Interviewer: How does this 71-residue minibinder sit on its target, dihydrofolate reductase from Klebsiella aerogenes?

Target: MISLIAALAVDRVIGMENAMPWDLPADLAWFKRNTLNKPVVMGRLTWESIGRPLPGRKNIVISSKPGSDDRVQWVKSVDEAIAACGDAEEIMVIGGGRVYEQFLPKAHKLYLTHIDAEVEGDTHFPDYDPDEWESVFSEFHDADAQNSHSYCFEILERR

Starting design: SKEEEEILSLLTEEQKKEFYSFEKAQQENFLKIAVKKMRKMKKNGKYDKKRIRKYLKRLLKYIEDMIKYLF

Designer: Every structure and outcome here is a model's prediction, plausible but never measured. Binder helix 3 meets the target's A19, S49 and I50. Helix 4 runs past target M20 and D23, and the binder's closing residues, Y69, L70 and F71, cover a hydrophobic patch that includes target L28, F31 and L54.

Interviewer: What does N29A do in helix 3?

Designer: It is predicted to bind more weakly. Asparagine donates a hydrogen bond to the backbone of target S49, while alanine only grazes target E48 and G51. The smaller side chain may fit less well in this setting. The start remains the parent, our best design so far.

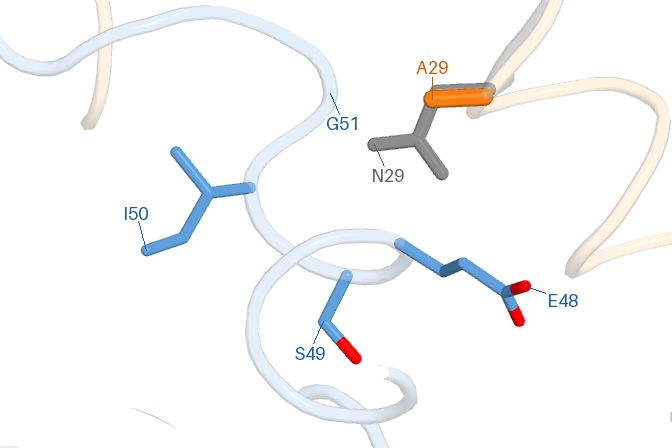
N29A beside target E48, S49, I50 and G51, with the old side chain gray, the new one orange and target residues blue. Here and below, any dashes link polar atoms that lie close in one sampled model; only those that persist from model to model count as bonds in the text.

Interviewer: And R58K, in helix 4?

Designer: Predicted binding is about the same, so the parent stays. Lysine, also long and positive, rests against target M20 as arginine does.

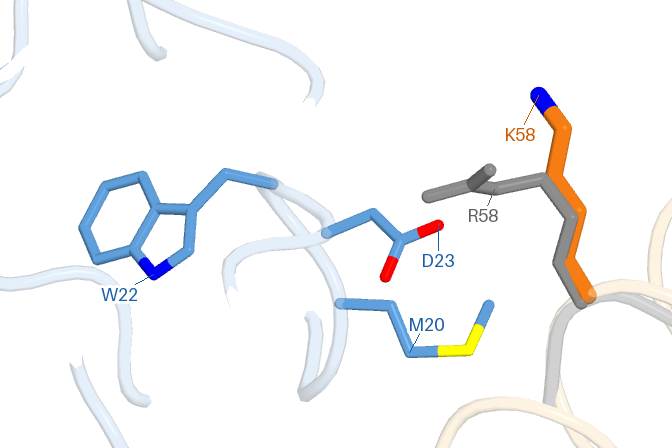
R58K with target M20, W22 and D23.

Interviewer: What about K36W in helix 3?

Designer: That is a predicted loss. Lysine has no steady target contact, and with tryptophan the binder cannot be placed reliably, so contacts don't explain it.

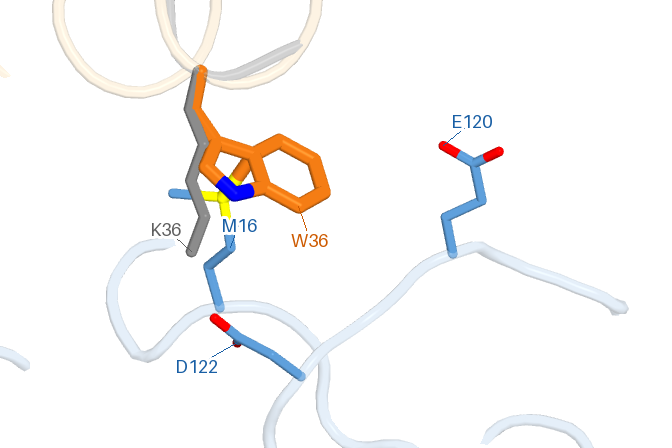
K36W with target M16, E120 and D122, the old binder overlaid on the new pose.

Interviewer: How does E18L fare in helix 2?

Designer: Expected binding hardly moves, and we keep the parent. Neither side chain engages the target, though contacts elsewhere shift from target M20 to its neighbours.

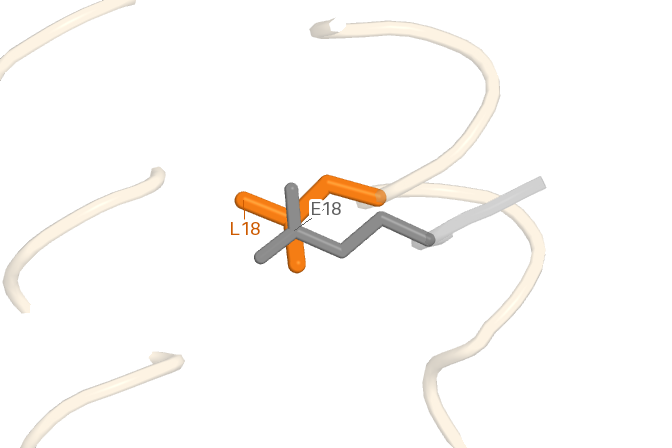
E18L, with no target residue close enough to draw.

Interviewer: And D65L, in helix 4?

Designer: No real change is predicted, so it isn't kept. Aspartate sits near the like charge of target D23, whereas leucine touches that residue and target P25. Any relief may be offset elsewhere, as binder E23 loses its salt bridge to target R52.

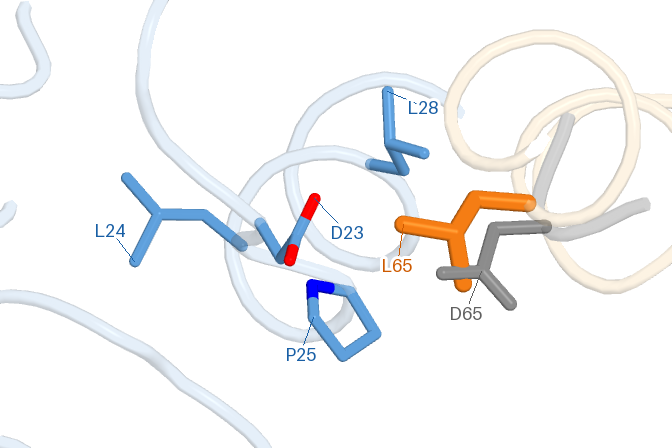
D65L with target D23, L24, P25 and L28.

Interviewer: What happens with F71L, at the binder's tail?

Designer: This candidate is expected to be a weaker binder. Phenylalanine lies across target I50, R52, L54 and P55, and leucine leaves the pose uncertain. The broad ring may help anchor this parent.

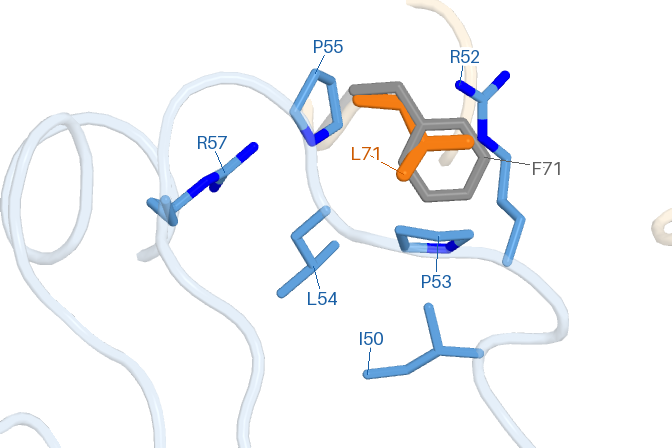
F71L with target I50, R52, P53, L54, P55 and R57.

Interviewer: And L70M, next door?

Designer: It is predicted to bind more tightly and becomes the parent. Methionine keeps leucine's contacts with target F31 and L54 and the backbone hydrogen bond to target R57, while also reaching target L28 and I50. Its longer, flexible chain probably follows the hydrophobic surface better. The backbone of binder F71 now bonds to R57 too.

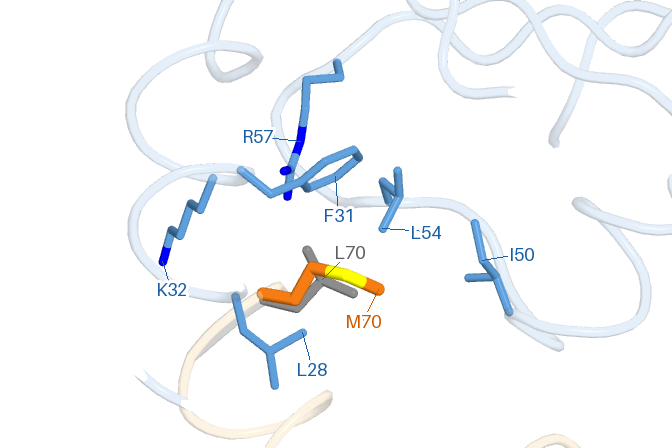
L70M with target L28, F31, K32, I50, L54 and R57.

Interviewer: What does N29R do on that parent?

Designer: Predicted affinity stays level, so asparagine remains. Arginine retains the hydrogen bond to the target's S49 backbone and adds one to its I50 backbone. Binder K61 loses its salt bridge to target D23, perhaps cancelling any benefit.

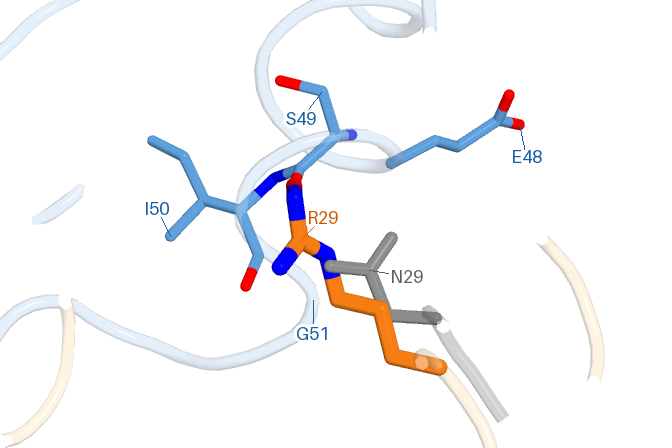
N29R with target E48, S49, I50 and G51.

Interviewer: How about E23H in a loop, with Y55F and R58Y in helix 4?

Designer: Together they give a large predicted loss. Histidine gives up the salt bridge to target R52, and phenylalanine loses tyrosine's contact with target M20. Binder Y58 adds a hydrogen bond to the target's W22 backbone, apparently too little to compensate. No single mutation can be blamed.

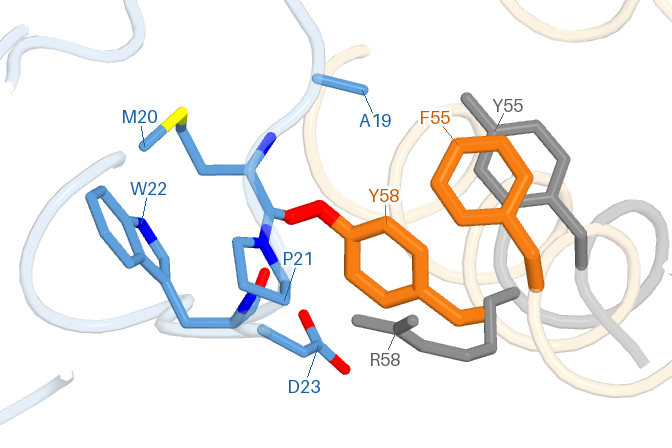
R58Y and Y55F with target A19, M20, P21, W22 and D23.

Interviewer: What about A25G in helix 3, combined with N29A and D65L?

Designer: This candidate is predicted to bind far more tightly, and all three carry forward. Glycine, like the alanine before it, just brushes target G51. Binder A29 rests against target S49 in place of a hydrogen bond, and L65 replaces the charge beside target D23 with a nonpolar contact. Smaller residues might let helix 3 settle better, but this candidate alone cannot assign the credit.

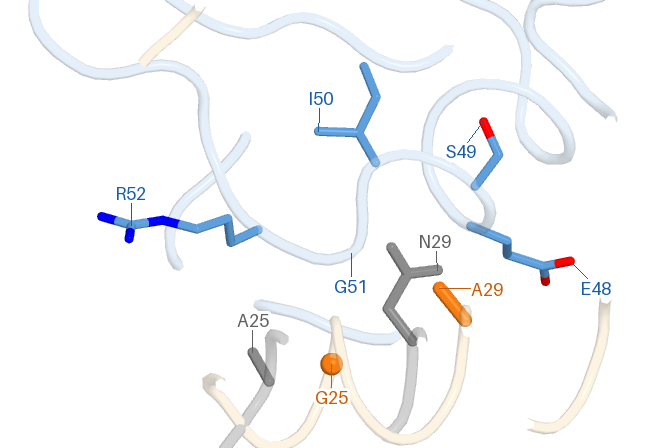
N29A and A25G with target E48, S49, I50, G51 and R52.

Interviewer: What comes of Y62R in helix 4?

Designer: It is expected to bind about as well, and isn't adopted. Tyrosine skims target M16, while arginine hydrogen-bonds to the target backbone at M20 and W22 and pairs with target D23. The cost of taking a charged group out of water may offset those bonds.

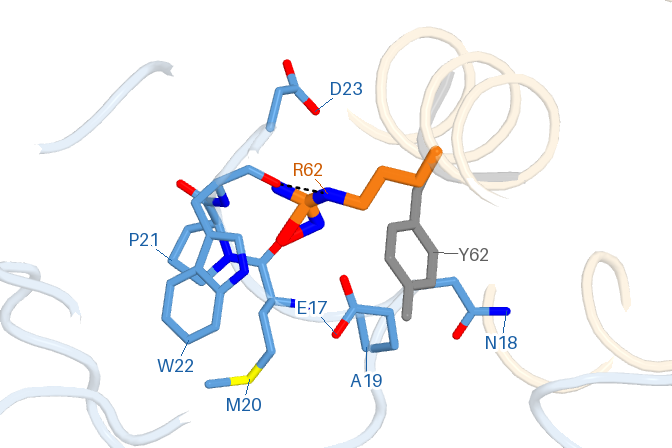
Y62R with target residues E17 through D23.

Interviewer: And E28K and K42R in helix 3, plus K50E in helix 4?

Designer: The prediction is essentially unchanged, as is the parent. None of these positions holds a target contact before or after, which probably explains the tolerance.

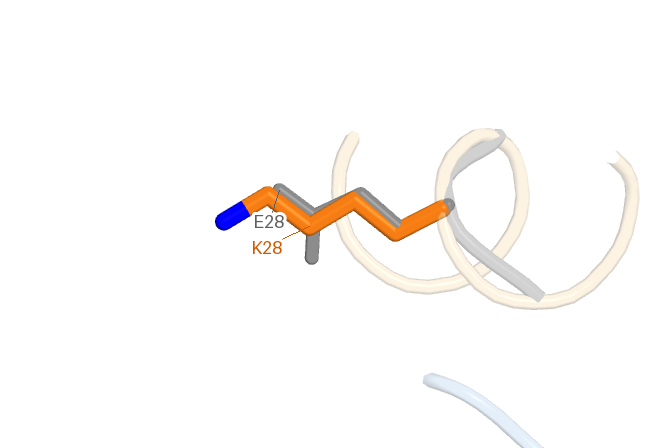
E28K, with no target residue near enough to show.

Interviewer: What if E18L and K42R come with the loop mutation K46N?

Designer: Modelled binding is similar, so they aren't kept. Old and new side chains alike lack steady target contacts. Elsewhere, binder K36 gains a salt bridge to target E17 while binder E23 loses its own to target R52.

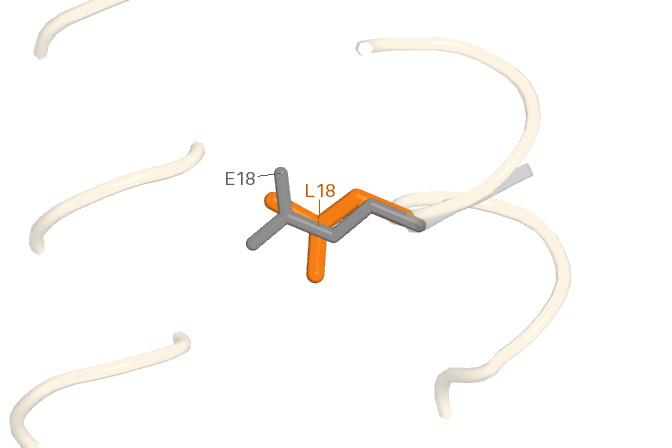
E18L, without any target residue in drawing range.

Interviewer: How does R58K behave on the current parent?

Designer: It makes little predicted difference, and arginine stays. Contact with target P21 becomes fainter with lysine, suggesting that it contributes little.

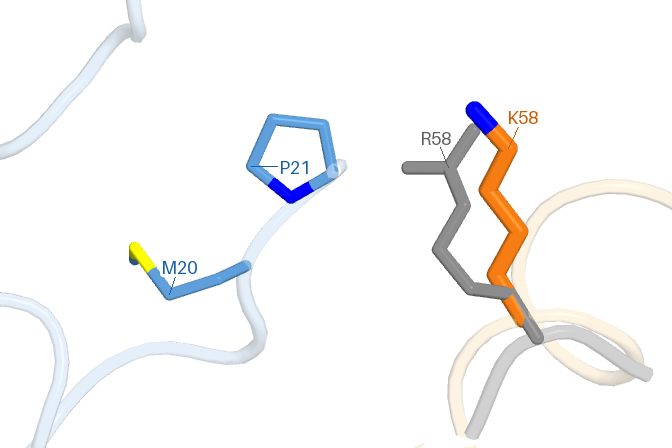
R58K with target M20 and P21.

Interviewer: And F71L on this parent?

Designer: Here predicted binding holds steady, though the mutation isn't retained. Leucine loses target I50 but keeps target R52, L54 and P55, plus the backbone bond to target R57. The mutations acquired since the start may make the ring less necessary.

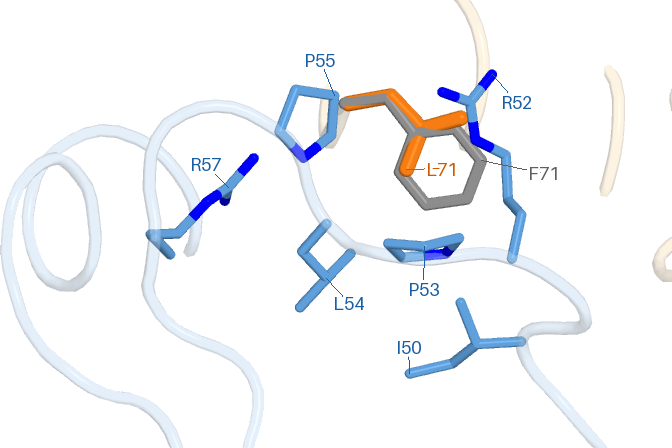
F71L beside target I50, R52, P53, L54, P55 and R57.

Interviewer: What do A29Q, K32A and M70E do together?

Designer: The candidate is expected to be a far weaker binder, with no dependable pose. In the parent, A29 touches target S49, helix 3's K32 pairs with target E48, and M70 lies against target L28 and F31. Putting a charge in that hydrophobic patch is plausibly costly, but the other mutations could matter too.

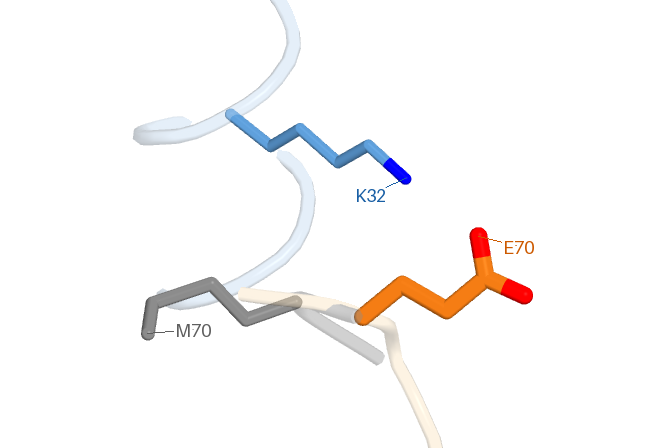
M70E with target K32, the old binder overlaid on the new pose.

Interviewer: What about L65D, restoring the aspartate?

Designer: It brings a slight predicted gain and becomes the parent. Trading leucine's contact with target D23 for a like charge doesn't explain that. The benefit may arise nearby, where binder R58 hydrogen-bonds to the backbone of target M20 and binder Y62 leans on that methionine.

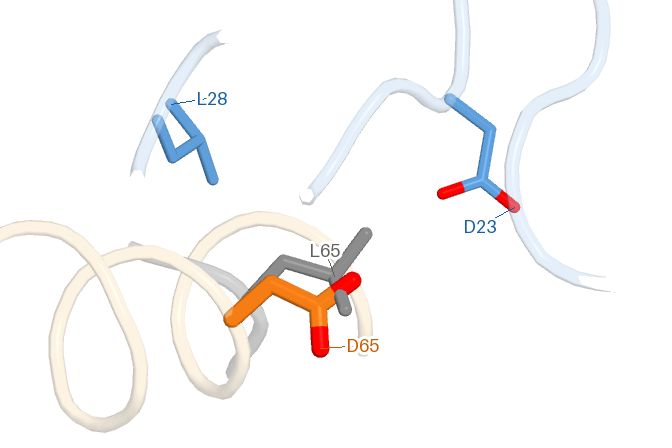
L65D with target D23 and L28.

Interviewer: And I33H, in helix 3?

Designer: Neither a gain nor a loss is predicted, so the parent stands. Histidine reaches target A19 where isoleucine has no steady partner, but binder R58 loses its hydrogen bond to target M20, possibly an even trade.

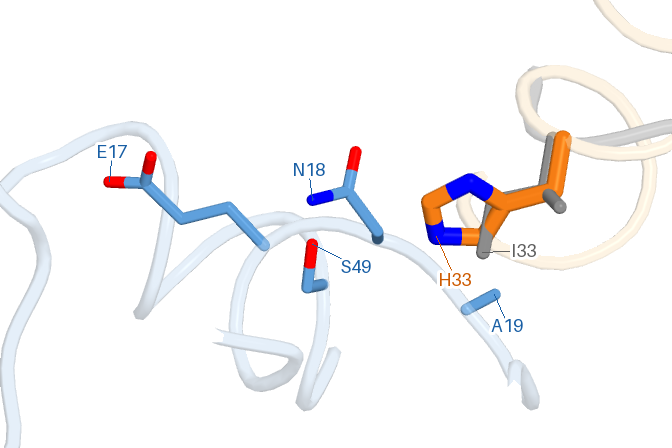
I33H with target E17, N18, A19 and S49.

Interviewer: Which design is best overall?

Designer: The one carrying A25G, N29A and L70M, predicted to bind far more tightly than the start, with a confidently modelled interface.

Final design: SKEEEEILSLLTEEQKKEFYSFEKGQQEAFLKIAVKKMRKMKKNGKYDKKRIRKYLKRLLKYIEDMIKYMF

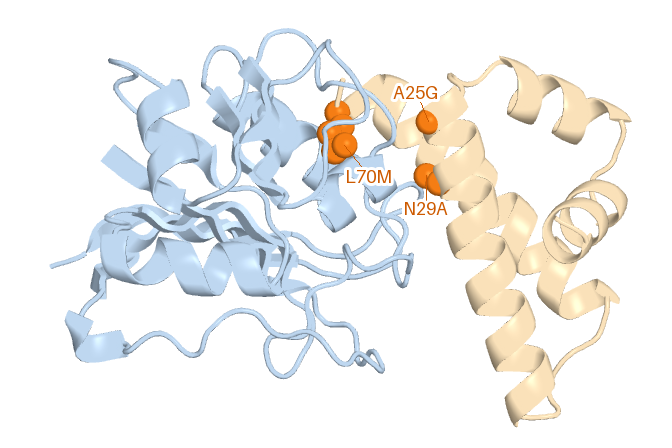
The final complex, with the target pale blue, the binder pale orange and side chains that differ from the start as orange spheres.

Interviewer: So what does this target want from a binder?

Designer: The predictions favor hydrophobic residues at binder positions 69 to 71: tyrosine over target P25 and L28, methionine against target L28 and F31, and phenylalanine over target L54 and P55, with backbone hydrogen bonds to target R57. Leucine at 71 is tolerated only in an improved parent.

They also favor small residues together at binder 25 and 29, facing target S49 to G51. That gain survives reversing D65L, so it appears to belong to the pair, although N29A alone is a predicted loss on the start and A25G is never seen alone.

Around these, the favored design keeps binder E23, K32 and K61 paired with target R52, E48 and D23 respectively, and binder R58, L59 and Y62 against target M20. The predictions argue against tryptophan at binder 36 and, less certainly because the mutations come in groups, against a charge at 70 or changing 23, 55 and 58 together. Extra hydrogen bonds and substitutions away from the interface bring no predicted gain by themselves.